Student: The target is a bacterial clan AA aspartic protease: MITGTVNPDREATISLPLRGPDEREQEIEAVIDTGFNGFLTLPPAVIMALDLAFIGRGRAILANGSEDLFDIHEATVDWGDQTLSVEAEAADADPLVGTALLYGHDLRIHMVDGGVVTIARLTA

The starting minibinder has 90 residues: NLLLRWREVYRGGKRVIQIIAPYEKEAIEKAIKLIAEALEVSEEEARRLLDEHVDNVPENGWMAIFIEFDENGNPTMEAMPLEEYLRRYQ

In silico complex, binder last:
């Protein structure tokens, strides 16, 4: 089970350990975003500090016709009791956790200042 | 609101294109255009290729579409419900 908190800006956050090559490690605070269908976004500074390998480019096409372009890097994350290799999208903004990581989990948010966030695997 | 996501990544020296889209008319029409462009075929042919997988997608579901190119640029295409993709690769 993963736990986190609601920050003063009313965002559900978790702490997410990241690893790169050569034993590079960093723990980041990531915002849960159920409107993001990817795995993870990371700011370029984190990508550079962890030396995350570039693996491609992506494009999100929105209903209003606009397109967001981004580089894709490979990141290793600790997700509960799992270590996962995921695609991280470069974005110059706070890190986001998307539904590709949340899928198969029960997300609970006590939406108050300092409220508890829990993410638990759904039992099948 | 997200209409679809398109990604191009390189794995083992091969180019792979992934499209993730809801099974809805507007998103499917856009996906067909992207498939046609990637495969360098007509939209009619791209629609035919995608229709081969339509019966496996739940109503109101999402699909994942993969196009992999070999060293000579020859494509292969695969499509499956997004839930099936997540089971295989998680």
């Amino acid at each position: 089970m993963i736990t986190g908190t609601v920050n003063p800006d009313r965002e559900a956050t978790i702490s997410l350990p990241l690893r790169g090559p050569d034993e590079r490690e960093q723990e980041i605070e990531a915002v849960i975003d159920t409107g993001f269908n990817g795995f993870l976004t990371l700011p370029p500074a984190v990508i550079m500090a962890l030396d995350l390998a570039f693996i491609g480019r992506g494009r999100a096409i929105l209903a209003n016709g606009s397109e967001d372009l981004f580089d894709i890097h490979e990141a290793t994350v600790d997700w509960g009791d799992q270590t996962l290799s995921v695609e991280a999208e470069a974005a110059d903004a706070d890190p986001l956790v998307g539904t590709a990581l949340l899928y198969g989990h029960d997300l609970r948010i006590h939406m108050v200042d300092g409220g508890v966030v829990t993410i638990a695997r759904l039992t099948a | 609101n997200l209409l679809l996501r398109w990604r191009e990544v390189y794995r083992g020296g091969k180019r792979v294109i992934q499209i993730i889209a809801p099974y809805e008319k507007e998103a499917i029409e856009k996906a067909i255009k992207l498939i046609a462009e990637a495969l360098e075929v007509s939209e009619e042919e791209a629609r035919r290729l995608l229709d081969e997988h339509v019966d496996n997608v739940p109503e109101n579901g999402w699909m994942a579409i993969f196009i992999e190119f070999d060293e000579n640029g020859n494509p292969t295409m695969e499509a499956m419900p997004l839930e099936e993709y997540l089971r295989r690769y998680q």

Where do they meet?

Tutor: The binder's first strand pairs with the target strand running through I55, R57, R59 and I61, while its third helix rests on target Y103. All structures and binding effects here come from computation, not measurement.

Student: The first trial is L4F+Y10V. Binder L4 lies against target I61 and shares a backbone hydrogen bond with it; binder Y10 pairs with target I55.

Tutor: The variant is predicted to bind more weakly, so the starting design remains our reference, the best so far. Its placement is too uncertain to read contacts, and neither replacement can be blamed alone.

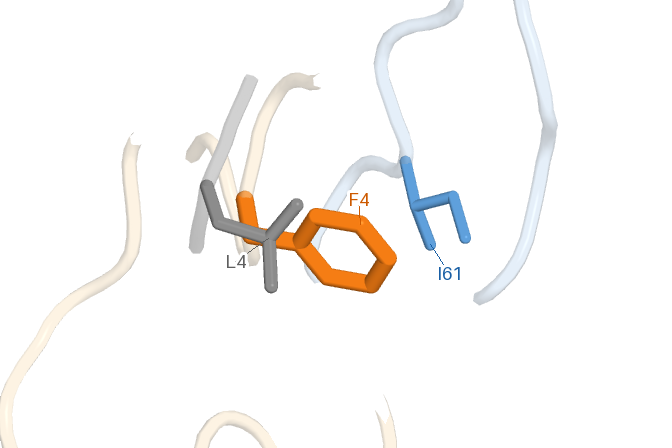
L4F beside target I61, with the old side chain gray, the new one orange and the target blue. Throughout, dashed lines are the polar contacts of just the one model drawn; some don't hold up in repeat predictions, and the text doesn't count them.

Student: What about E83D+L86F? Both original residues touch target Y103.

Tutor: This is predicted to be neutral and is not kept. Both retain that contact, and the larger F86 also reaches target A100, without evident benefit.

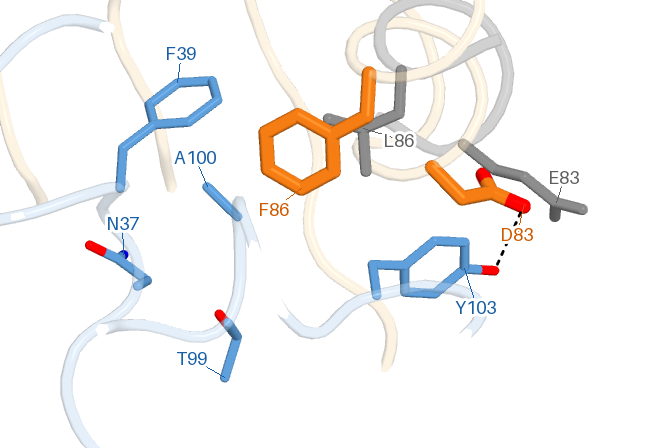
L86F and E83D near target T99, A100 and Y103.

Student: In K30Y+L34E+L86M, K30 starts against target I61, L34 grazes it, and L86 meets target Y103.

Tutor: Predicted binding is about unchanged, and the reference stays. Y30 and M86 keep the old partners, while E34 forms a salt bridge with target R59. An added charge pair guarantees no gain.

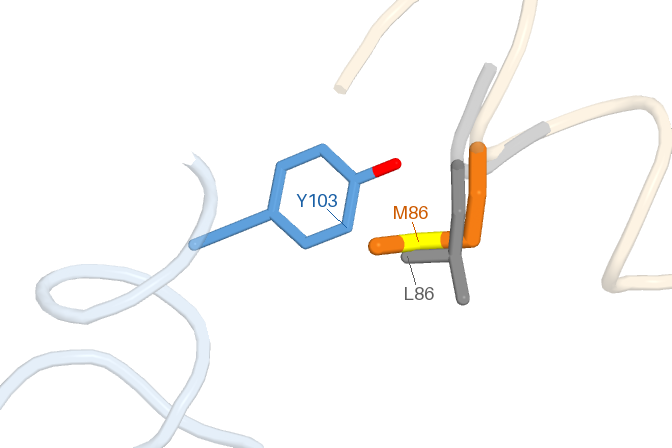
L86M near target Y103, with the old binder overlaid on the new pose.

Student: And Y10E+L86F, where Y10 pairs with target I55 and L86 touches target Y103?

Tutor: It is expected neither to help nor to hurt, and is set aside. F86 again adds target A100. E10 preserves the backbone bond, which needs no particular side chain.

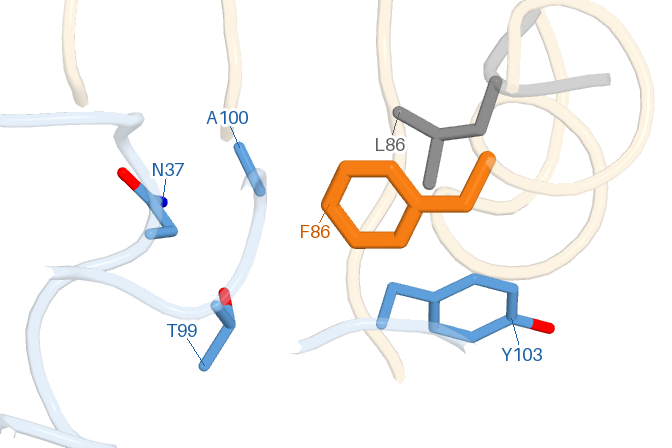
L86F among target N37, T99, A100 and Y103.

Student: Next is E8Y+E26K+L34G. E8 pairs with the backbone of target R57; E26 and L34 brush target A63 and I61, respectively.

Tutor: This is predicted to diminish binding greatly, and is dropped. No reliable placement emerges. Glycine may destabilize the first helix, and losing glutamates may be costly near the target's arginines, but the effects cannot be separated.

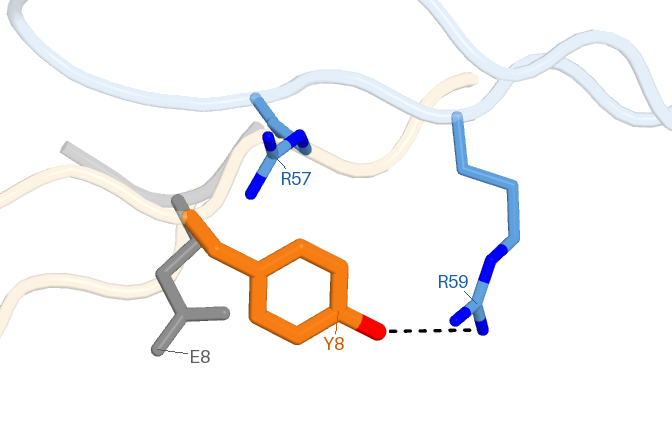
E8Y beside target R57 and R59.

Student: How about W6Y+I28V? W6 lies along target R59 and bonds to its backbone; I28 has no lasting target contact.

Tutor: The prediction is neutral, leaving the reference in place. Y6 keeps both interactions, suggesting that a smaller aromatic ring serves about equally well.

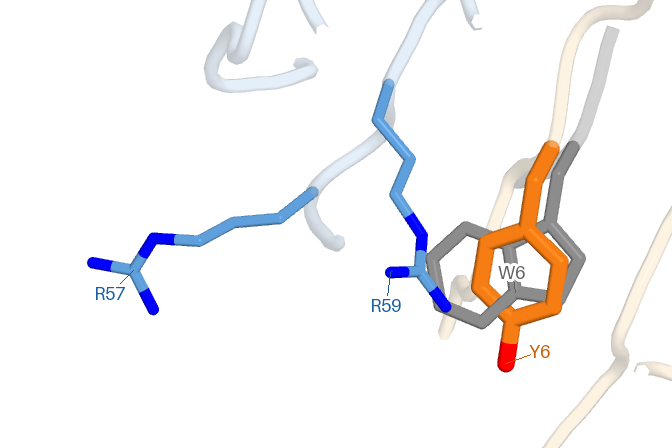
W6Y beside target R57 and R59.

Student: W6E+E83D+L86F changes that tryptophan on target R59, plus the two residues on target Y103.

Tutor: This design is predicted to bind more tightly and becomes the reference. E6 keeps the packing and backbone bond and adds a salt bridge to target R59. D83 only skims target Y103, while F86 touches it and A100. Since E83D+L86F alone looked neutral, the acid facing arginine probably makes the difference.

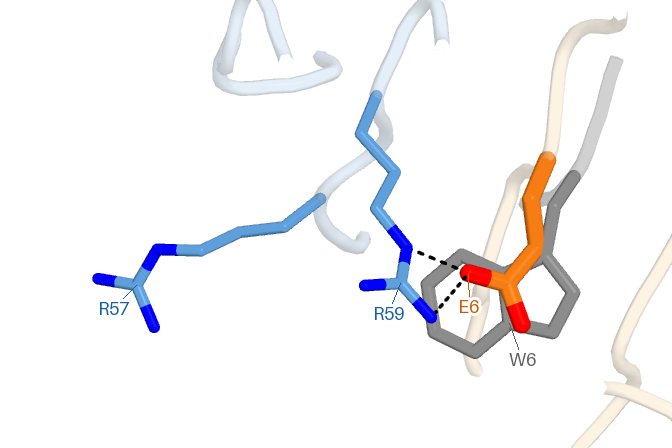
W6E beside target R57 and R59.

Student: Then E6D+D83E, with E6 bridging to target R59 and D83 skimming target Y103?

Tutor: Little change in binding is expected, so neither is adopted. The shorter D6 still makes the bridge, and E83 remains marginal. Charge seems to matter more than length at position 6.

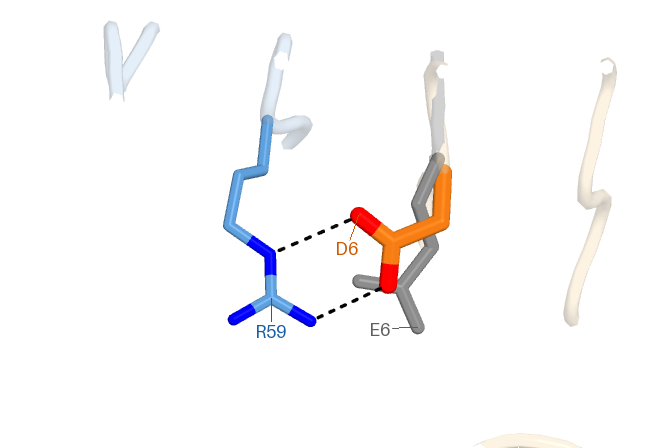
E6D beside target R59.

Student: In N1S+P22R, N1 shares a backbone bond with target A63, and P22 has no regular target partner.

Tutor: The pair is predicted to boost binding and is carried forward. S1 keeps the bond. Binder L2 gains target L62, binder L3 shifts its packing from target I61 to A63, and binder F86 loses target A100. The binder's tip may settle better, though neither replacement is isolated.

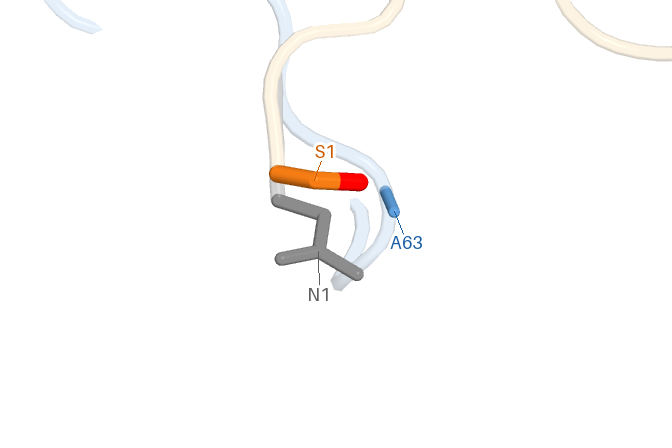
N1S beside target A63.

Student: What of R7F+K30V? R7 rests on target I72 and bridges to target E87 and E89; K30 touches target I61.

Tutor: It is predicted to be neutral and is not retained. F7 contacts target F70 and I72, V30 keeps target I61, and binder F86 and Q90 pick up target A100. These gains may offset the lost salt bridges.

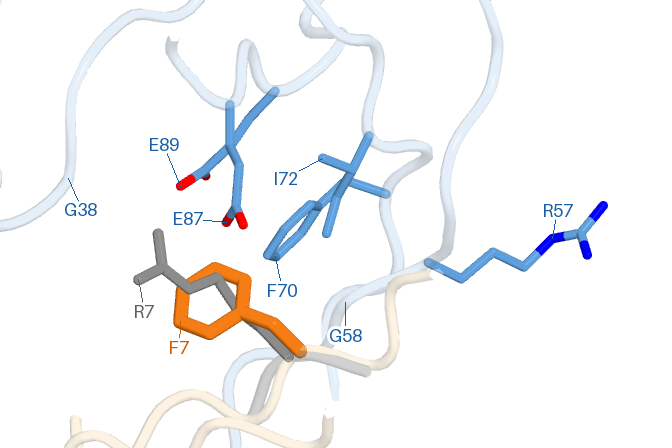
R7F among target F70, I72, E87 and E89.

Student: V16T+V54A+Y89Q alters residues with no persistent target contact.

Tutor: Together they are expected to help, giving a new reference. The new residues also make no lasting contact, so the interface offers no explanation.

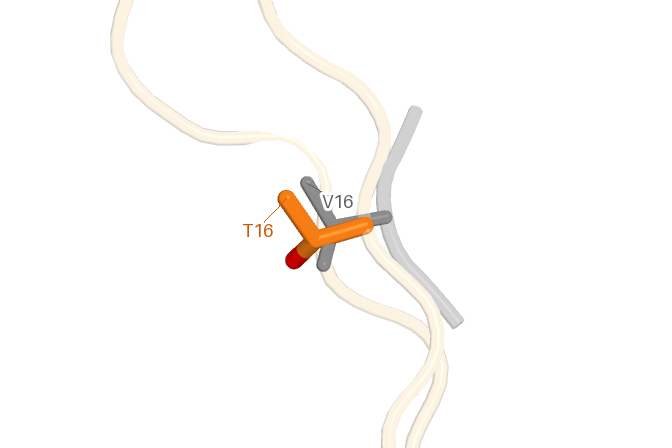
V16T, with no target residue close enough to draw.

Student: And N60G+W62E? Neither original residue consistently meets the target.

Tutor: Predicted binding stays about level, and the reference stands. Neither new residue engages the target, although binder R7 trades its bridge to target E87 for a hydrogen bond to target N37.

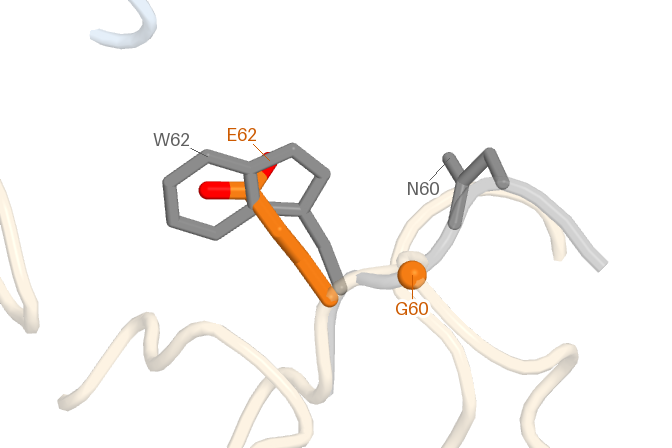
W62E and N60G, with no target residue close enough to draw.

Student: Y10E+W62E combines that tryptophan replacement with one at the residue paired to target I55.

Tutor: The combination is predicted to be beneficial and becomes the reference. E10 keeps its backbone bond and E62 grazes target N37. Binder R7 again swaps target E87 for N37, and binder F86 regains target A100. Extra negative charge might suit the target's arginines, but each replacement appeared earlier in a neutral trial, so context seems to matter.

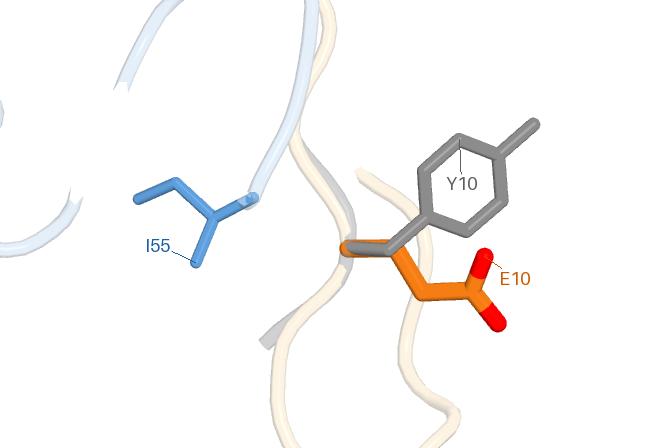
Y10E beside target I55.

Student: What about R7F+K14L? R7 now contacts target N37, I72 and E89; K14 has no stable target partner.

Tutor: This is predicted to be strongly deleterious and is discarded. F7 lies against target F70 and I72 but cannot replace arginine's hydrogen bond or salt bridge. That loss may cost more in this reference than earlier, and K14L may contribute.

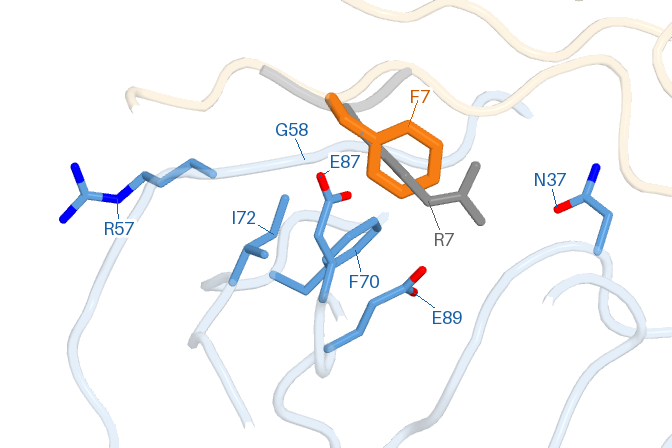
R7F among target N37, F70, I72 and E89.

Student: In K30V+L34V, K30 leans on target I61, while L34 lightly touches target R59 and I61.

Tutor: Expect this to hurt binding, so the reference holds. The contacts look unchanged and do not explain it. Valine is a poor helix former, so two in one helix may be costly, although K30V appeared tolerable earlier.

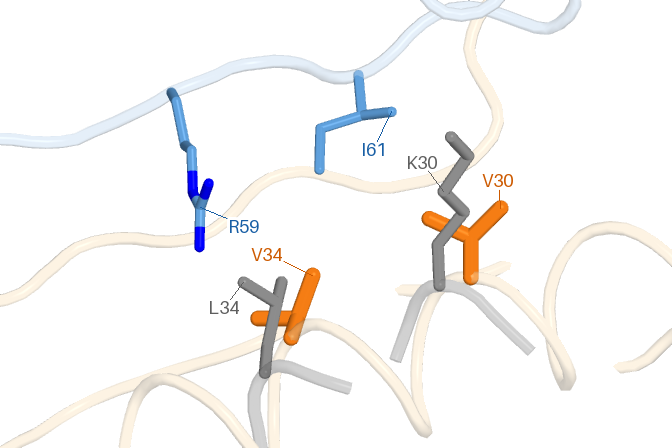
K30V and L34V near target R59 and I61.

Student: And R7F+I28V, with R7 on target N37, I72 and E89, and I28 lacking a regular contact?

Tutor: It is predicted to bind more weakly and is not kept. F7 again exchanges polar contacts for packing on target F70 and I72. I28V appeared in a neutral trial, which points toward R7F in this background without proving it.

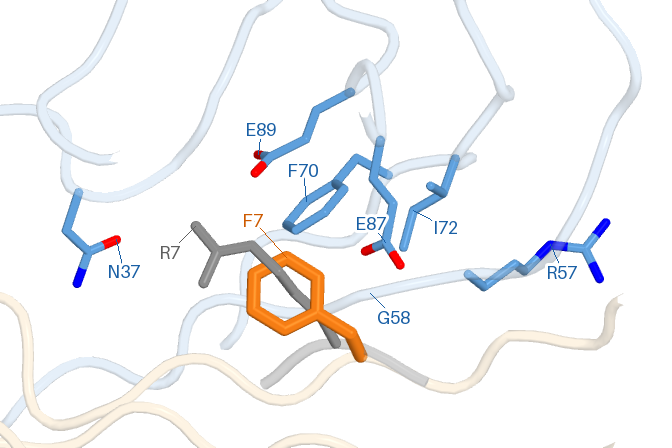
R7F near target N37, F70, I72 and E89.

Student: Which design comes out best?

Tutor: The one carrying N1S+W6E+Y10E+V16T+P22R+V54A+W62E+E83D+L86F+Y89Q, predicted to bind far more tightly than the start, with a confidently modelled interface: SLLLREREVERGGKRTIQIIARYEKEAIEKAIKLIAEALEVSEEEARRLLDEHADNVPENGEMAIFIEFDENGNPTMEAMPLDEYFRRQQ

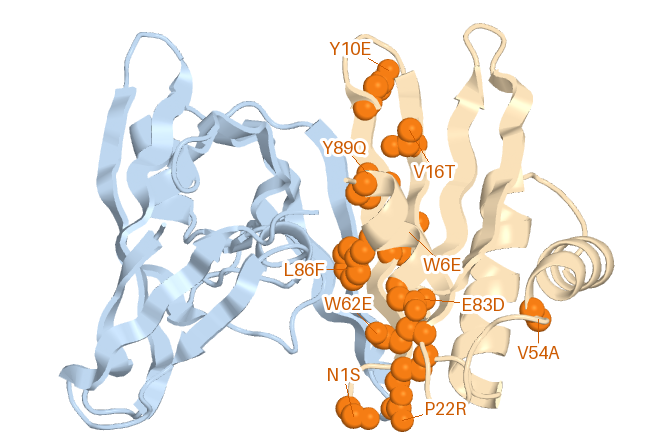
The final complex, with the target pale blue, the binder pale orange and changed side chains as orange spheres.

Student: What does this target want from a binder?

Tutor: The predictions favor a strand whose backbone pairs along target I55 to A63. Binder L2, L3 and L4 cover target A60 to A63, and binder V9 meets target I55 and I72. Charges are complementary: an acid at binder position 6 faces target R59, binder R5 and R7 face target E89, and binder R11 faces target E74. A hydrophobic residue at binder position 86 covers target Y103, with leucine, methionine and phenylalanine all apparently acceptable. Support for positions 2, 3, 5, 9 and 11 comes from contacts alone.

The predictions also favor keeping binder R7 over phenylalanine, and caution against glycine or paired valines in the first helix and new aromatics at positions 4 and 8, though each warning rests on combined replacements.